The starting design is a nanobody modelled against shikimate kinase from Gemmatimonadota, with all three CDR loops touching the target.

Target sequence: MKKANGTGPYPTSDQAGRGSEAAPSPEPRIQRVLLVGFMGSGKTSVGSALANRLAWAFRDFDEEISFRAGLPIKEIFHQRGEGYFRDLEKLVGEELLLEEQVVLGSGGGWPVAEGRMQNLPPRTLSVWLKVSPGEAVRRAGREGETRPLLAGPDPEKLASDLLEQRVSFYSLAHVSLDTEGAEPERLAEQIEELMKATGRA

Starting nanobody: QVQLVESGGGLVQAGGSLRLSCAASGSIFGLIQMGWYRQAPGKQRELVAAITVVGITDYADSVKGRFTISRDNAKNTVYLQMNSLKPGDTAVYYCNLRRYVDIEAPAYWGQGTQVTVSS

This is the structural model for those sequences.
Amino acid sequence: MKKANGTGPYPTSDQAGRGSEAAPSPEPRIQRVLLVGFMGSGKTSVGSALANRLAWAFRDFDEEISFRAGLPIKEIFHQRGEGYFRDLEKLVGEELLLEEQVVLGSGGGWPVAEGRMQNLPPRTLSVWLKVSPGEAVRRAGREGETRPLLAGPDPEKLASDLLEQRVSFYSLAHVSLDTEGAEPERLAEQIEELMKATGRA
Amino acid sequence: QVQLVESGGGLVQAGGSLRLSCAASGSIFGLIQMGWYRQAPGKQRELVAAITVVGITDYADSVKGRFTISRDNAKNTVYLQMNSLKPGDTAVYYCNLRRYVDIEAPAYWGQGTQVTVSS
Repeated sequence: MKKANGTGPYPTSDQAGRGSEAAPSPEPRIQRVLLVGFMGSGKTSVGSALANRLAWAFRDFDEEISFRAGLPIKEIFHQRGEGYFRDLEKLVGEELLLEEQVVLGSGGGWPVAEGRMQNLPPRTLSVWLKVSPGEAVRRAGREGETRPLLAGPDPEKLASDLLEQRVSFYSLAHVSLDTEGAEPERLAEQIEELMKATGRA
Repeated sequence: QVQLVESGGGLVQAGGSLRLSCAASGSIFGLIQMGWYRQAPGKQRELVAAITVVGITDYADSVKGRFTISRDNAKNTVYLQMNSLKPGDTAVYYCNLRRYVDIEAPAYWGQGTQVTVSS
């Protein structure tokens, strides 16, 4: 169902997002950006860069989950199990998606549920940050943390299988960006440009 | 109500080239992406190429280096330049347009244009 434009007190994304000034600008069409994608796709790096450009908050689903559980993600899986993690992930996603003037980075599994990507709140732009399984494993290793779902003797094979299961959900995003060969700041700039173009239509 | 008018398909020998075009008209506010999908007999429809309103492109691996998508902002038209065509490129090619409309990203499709590549 198509909803009418909701009203949100927010300046235009270009200039007002960098530091509120005198008079509020017209309400921008997009009030929230949701970054989705496989692990190692750069959701945190791109999301932080974009939030800085917009003067918006950046919120990471996994960081919030970890904060609420009082444990790092790896230990949540190990000590409480995947089911507990997914329940908390669902709750966190629902709560963070109520925020405005925010860039959100979802965990790689959050979009993988019927209805989630199809029923995002109004004025949300979803962006799939694409990465290959091999690059995902390399990037995850460089960040100093191996994701629990890739723990095993052949991480690239596990990554490939897992990504194959998830691609149909990620592809529901409004737009996709290939992250290989591009710096996070460049990708953030591209998303900001897209927000400006779609917000004026 | 969005209308997509495709042109440029046809029969071509392997190694040849074709240029498809797709003009969009109607209610295109919120336009975020236009592109091309194709469907061969007995196969699923697959992405070929897409381009955002700000020029960001995405290509299927099978066509990278051979196909180029571009857009004419003034005419709301996208083009697919298809070079070095192979018999495996034979398919119906469909223009696709996606709009950002509140909580939805509705996709609109053209009627399709046949591309046939003979050996």

Every structure and change in binding here is computed, with nothing measured at the bench. Numbering runs sequentially along each chain, without an antibody scheme.

In CDR1, Phe29 rests on the target's Ala201, and Ile32 on its His174 and Thr198. CDR2 sets Val54 against target Leu194 and Ile56 against Leu177 and Gln190, while Asp58 makes polar contacts with target Lys130 and Ser176. In CDR3, Tyr100 lies among target Arg29, Ile30, Arg123, Thr124 and His174, the last also touched by the binder's Ala105. This design is our first reference, and any candidate that improves on the reference replaces it.

What happens with Phe29→Tyr, which adds a hydroxyl to the ring resting on target Ala201? Predicted affinity falls sharply. The candidate cannot be placed reliably, so the contacts do not explain why so small a mutation costs so much.

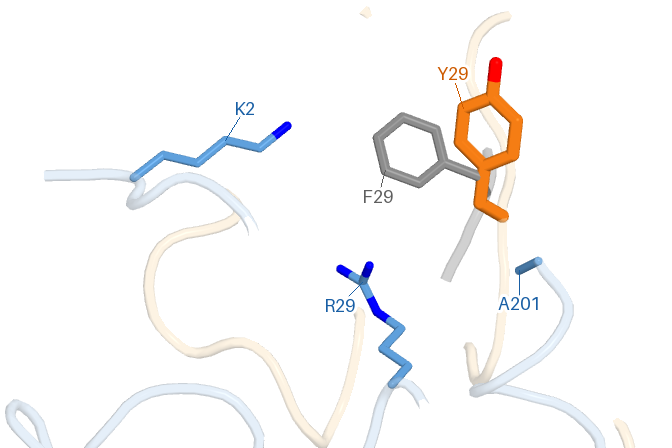
Phe29→Tyr is overlaid on the reference pose near target Lys2, Arg29 and Ala201, with the old side chain gray, the new one orange and target residues blue. Each close-up shows one of several predicted models, with close polar atoms joined by dashes; some don't hold up in repeat predictions, and the text doesn't count them.

How does Ile32→Asn fare, putting an amide where isoleucine meets target His174 and Thr198? It is predicted to weaken binding greatly, and no dependable pose emerges. This patch probably needs a nonpolar partner.

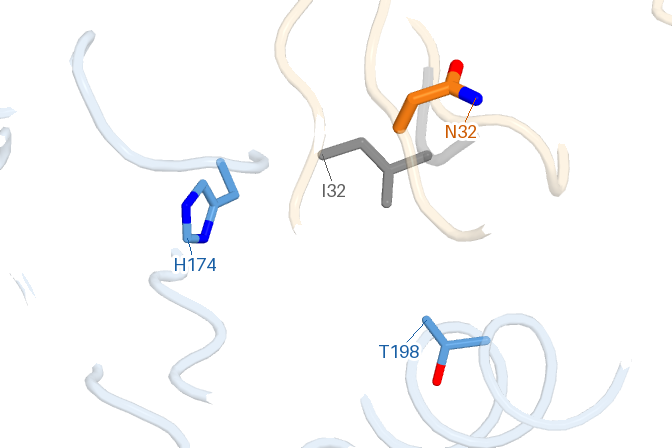
Ile32→Asn is shown with target His174 and Thr198.

Arg98 in CDR3 only grazes the target from Ser171 to His174, so what does Arg98→Trp do? Predicted affinity decreases, and the binding mode becomes uncertain. A rigid indole may not fit where flexible arginine does.

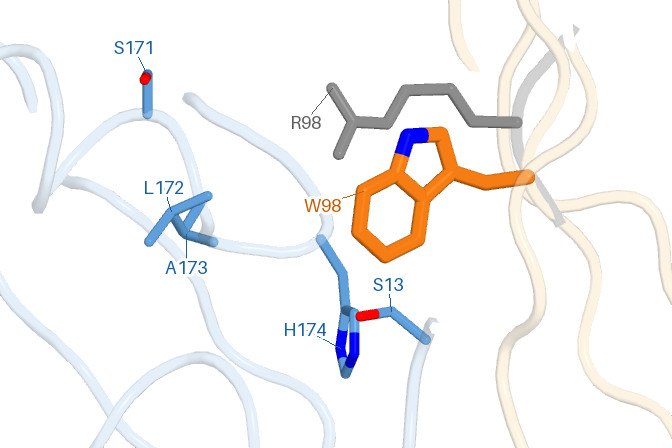
Arg98→Trp appears beside target Ser171, Leu172, Ala173 and His174.

And Asp58→Leu, where the aspartate has a salt bridge to target Lys130 and a hydrogen bond to Ser176? The calculation strongly disfavors it and settles on no clear complex. Leucine can make neither interaction, which is the likely cost.

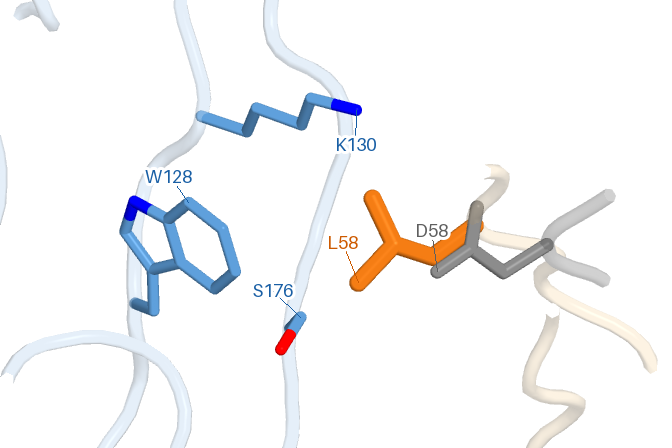
Asp58→Leu is shown with target Trp128, Lys130 and Ser176.

What if Ile32→Arg brings a long, charged side chain to the contact with target His174 and Thr198? Predicted affinity falls steeply, leaving no trustworthy pose. Together with asparagine, this suggests that the site prefers compact hydrocarbon to polar groups.

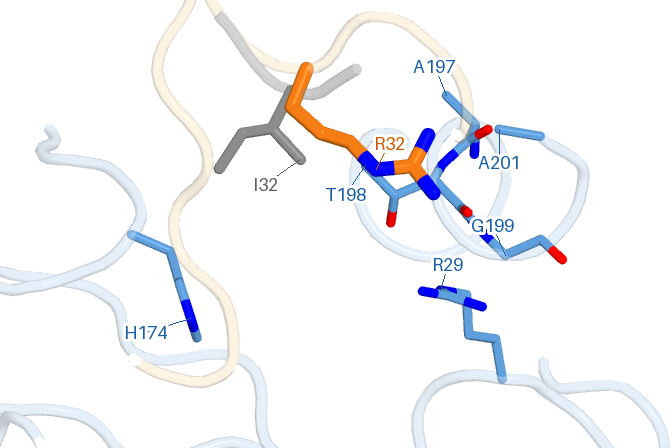
Ile32→Arg is overlaid on the reference pose near target His174, Ala197 and Thr198.

How about reversing a charge with Asp58→Lys, at the contact with target Lys130 and Ser176? This is predicted to weaken binding severely. There is no reliable structure to inspect, but trading a salt bridge for two neighbouring positive charges is a plausible cause.

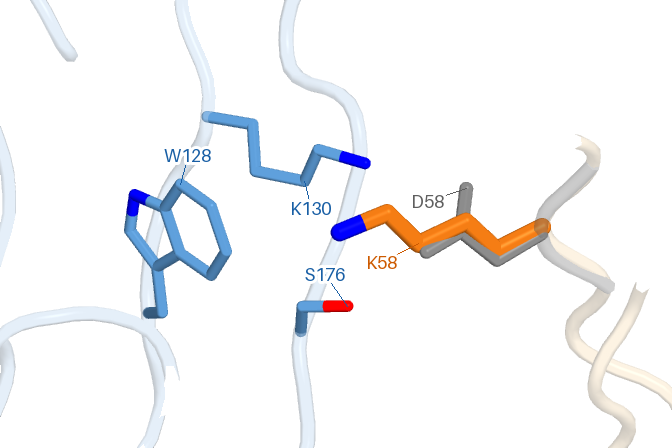
Asp58→Lys is overlaid on the reference pose beside target Trp128, Lys130 and Ser176.

Val54 leans on target Leu194. What does one more carbon, Val54→Ile, do there? Predicted affinity rises, and this candidate becomes the reference. Ile54 keeps Leu194 and also reaches target Glu193, probably covering more of that helix. Elsewhere, the binder's Ile32 gains target Val175, its Asp58 comes near the like-charged target Asp178, and its Tyr100 stops packing against target Arg29.

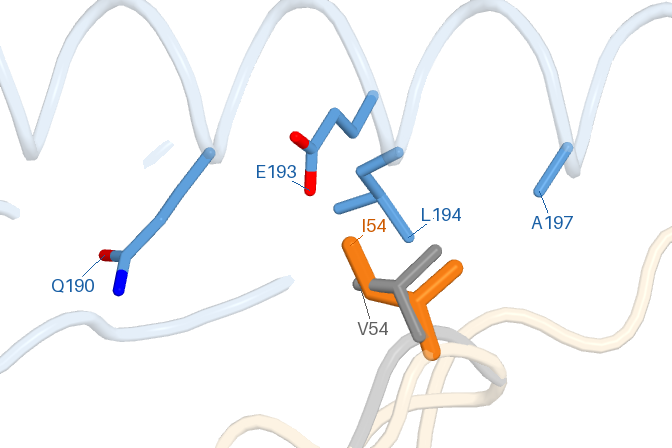
Val54→Ile is shown with target Gln190, Glu193, Leu194 and Ala197.

What follows from Phe29→Met, Leu31→His and Ile56→Gln together, given that Phe29 touches target Ala201, Leu31 brushes Thr198, and Ile56 lies on Leu177 and Gln190? The combination is disfavored by the calculation, so the reference stands. Met29 now meets target Glu27, His31 still only brushes Thr198, and Gln56 exchanges its packing for a hydrogen bond to the Gln190 backbone. Lost nonpolar contact may matter, but no single mutation can be blamed.

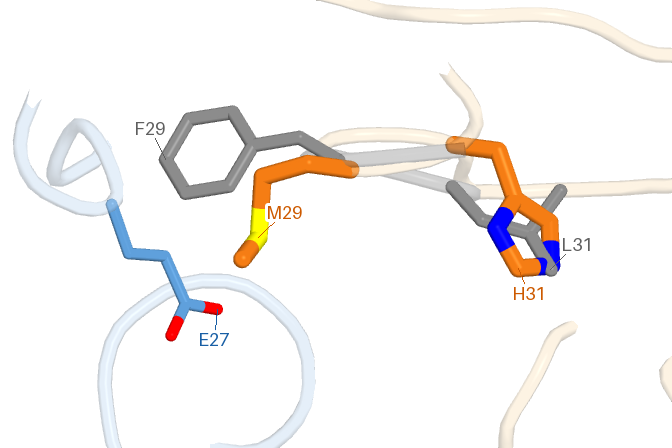
Phe29→Met and Leu31→His appear near target Glu27, with the reference binder overlaid on the new pose.

Ile32 now touches target His174, Val175 and Thr198, Val53 skims Leu194 and Ala197, and Asp58 engages Lys130 and Ser176 close to Asp178. What comes of combining Ile32→Leu, Val53→Ile and Asp58→Asn? Predicted affinity increases, and all three enter the reference. Leu32 keeps the same partners, Ile53 only skims Ala197, and Asn58 hydrogen bonds to Lys130 and to both the side chain and backbone of Ser176. The binder also gains a bond from its Tyr59 backbone to target Lys130, and contact between its Arg98 and target Leu172. A neutral amide may preserve polar bonding while avoiding repulsion from Asp178, though its effect is not isolated.

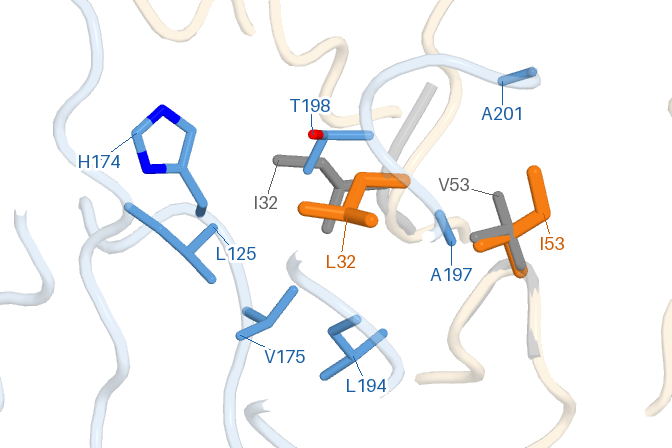
Ile32→Leu and Val53→Ile are shown with target His174, Val175, Leu194, Ala197 and Thr198.

Thr52 in CDR2 sits against target Leu194, so what happens when Thr52→Ser removes a methyl group? Predicted affinity decreases dramatically, and the nanobody's placement becomes uncertain. Since serine retains the hydroxyl, the methyl presumably supplies packing or supports the loop's shape.

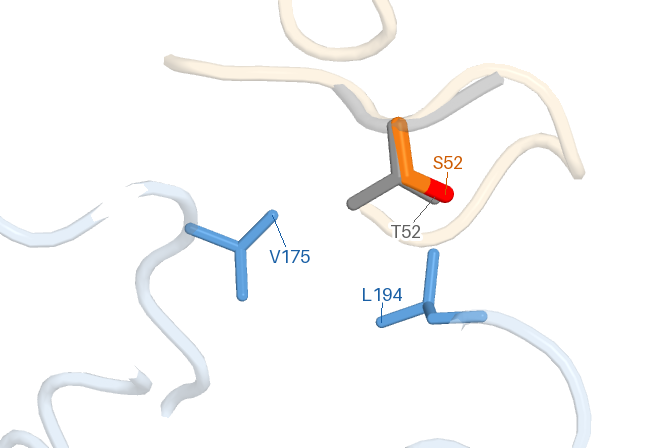
Thr52→Ser is overlaid on the reference pose near target Val175 and Leu194.

What about Leu32→Ile, restoring the original residue where leucine meets target His174, Val175 and Thr198? It is predicted to strengthen binding and is carried forward. Ile32 holds His174 and Thr198. The binder's Asp102 swaps a salt bridge with target Arg29 for contact with Pro28, and its Tyr100 loses a bond to the target's Arg123 backbone. These contacts do not readily explain the gain, though isoleucine's branching may fit better. The earlier triple mutation therefore probably owed its advantage to Ile53, Asn58 or both.

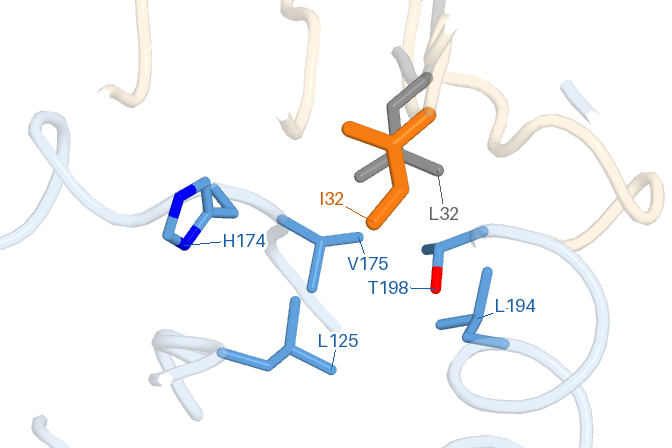
Leu32→Ile is shown among target Leu125, His174, Val175 and Thr198.

Does Ser27→Val matter, at a CDR1 position that scarcely reaches target Glu21? Predicted affinity is essentially unchanged, and serine stays. Valine finds no lasting partner, suggesting that the position is peripheral.

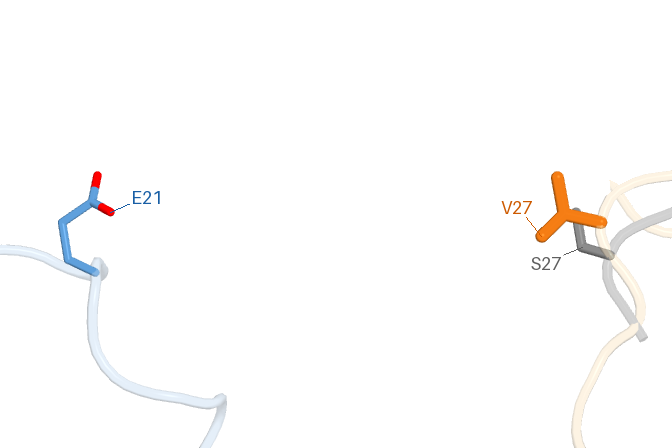
Ser27→Val appears with target Glu21.

Next door, Gly26 has no stable contact with the target. What does the added charge of Gly26→Asp do? Predicted affinity holds about level, so the reference is kept. Asp26 likewise engages nothing, probably lying too far away. Meanwhile the binder's Asp102 picks up target Pro122, and its Ala105 leaves target His174.

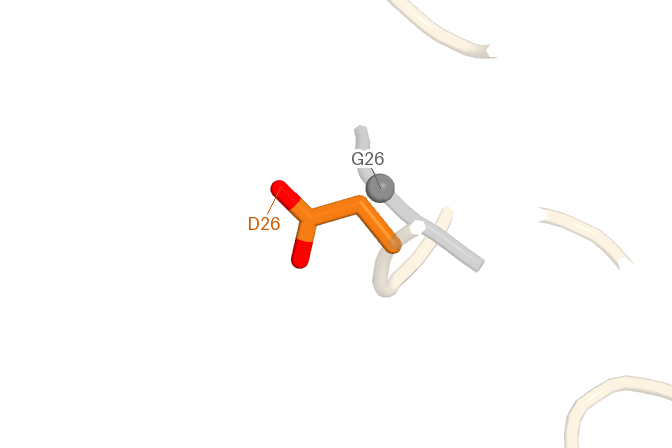
Gly26→Asp is shown with no target residue near enough to draw.

By now Ile53 rests on target Ala197. How does the longer, more flexible side chain of Ile53→Met fare? It is heavily disfavored by the calculation, with no convincing pose. Valine and isoleucine are both accommodated here, so branching near the backbone may be what counts.

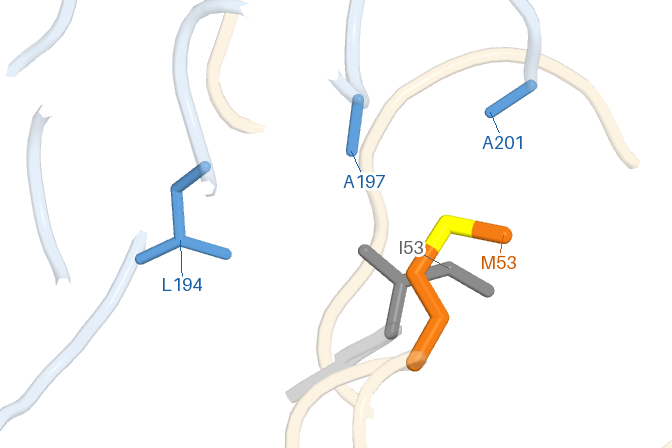
Ile53→Met is overlaid on the reference pose near target Leu194, Ala197 and Ala201.

What of Ile103→Tyr, at a CDR3 position with no consistent target contact? Predicted affinity rises, and the mutation joins the reference. Tyr103 lies against target Pro122, as does the binder's Asp102, which leaves Pro28. The binder's Pro106 replaces Ala105 on target His174, and its Arg98 loses target Leu172. Aromatic rings pack well against proline, a likely source of the gain.

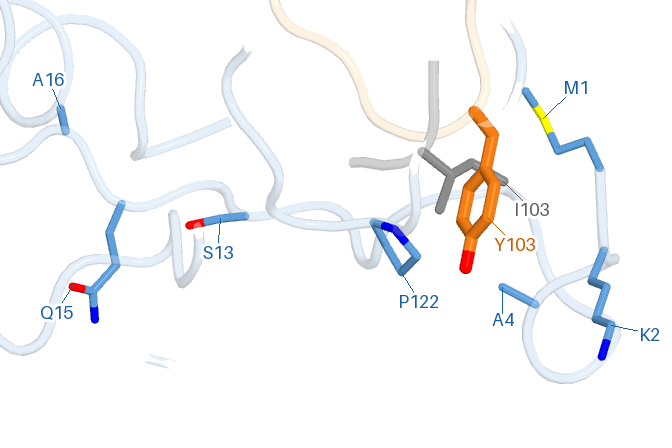
Ile103→Tyr is shown with target residues including Lys2, Ala4 and Pro122.

Ile54 covers target Gln190, Glu193 and Leu194, while Asn58 bonds to Lys130 and Ser176 and touches Asp178. Tyr100 nestles among target Ile30, Arg123, Thr124, Leu125, His174 and Thr198, bonding to the Thr124 backbone. What results from Ile54→Gly, Asn58→Asp and Tyr100→Leu together? Predicted affinity falls a long way, and no arrangement is credible. Lost helix packing, renewed charge repulsion and removal of the aromatic ring could each contribute, but this candidate cannot separate them.

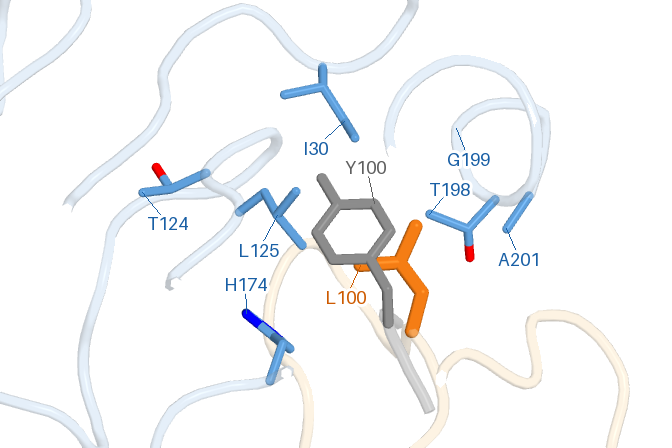
Tyr100→Leu is overlaid on the reference pose among target Ile30, Thr124, Leu125, His174 and Thr198.

The best design overall carries Val53→Ile, Val54→Ile, Asp58→Asn and Ile103→Tyr. Its predicted affinity is far above that of the start, and its interface is modelled with confidence.

Final nanobody: QVQLVESGGGLVQAGGSLRLSCAASGSIFGLIQMGWYRQAPGKQRELVAAITIIGITNYADSVKGRFTISRDNAKNTVYLQMNSLKPGDTAVYYCNLRRYVDYEAPAYWGQGTQVTVSS

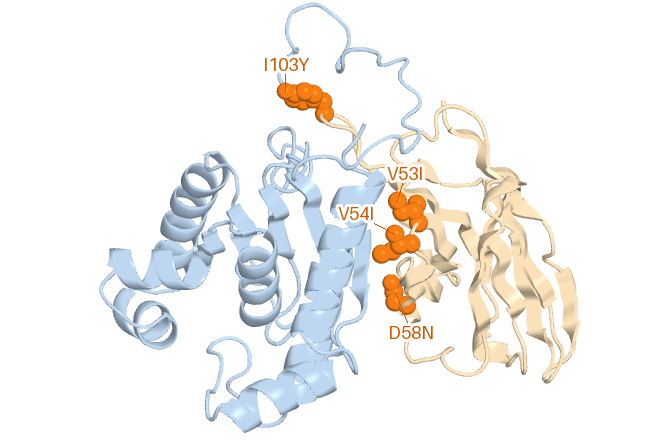
The whole final complex is shown with the target pale blue, the binder pale orange and the side chains that differ from the start as orange spheres.

So what does this target want from a binder? The predictions favor side chains that branch near the backbone and offer nonpolar surface to the target helix from Gln190 to Thr198: the binder's Ile32, Thr52, Ile53, Ile54 and Ile56. Around target Ser176 they favor neutral hydrogen bonding, supplied by the binder's Gln33 and Asn58, the latter also reaching target Lys130. In CDR3, the favored design has Arg98 bonding to the backbone of target Ser171 and Ala173, Tyr100 filling the site around target Thr124, and an aromatic Tyr103 on target Pro122.

The calculations argue against polar or charged residues at binder position 32, leucine or lysine at 58, serine at 52, methionine at 53, tryptophan at 98 and, for unclear reasons, tyrosine at 29. The mutations tried at 26 and 27 make little predicted difference.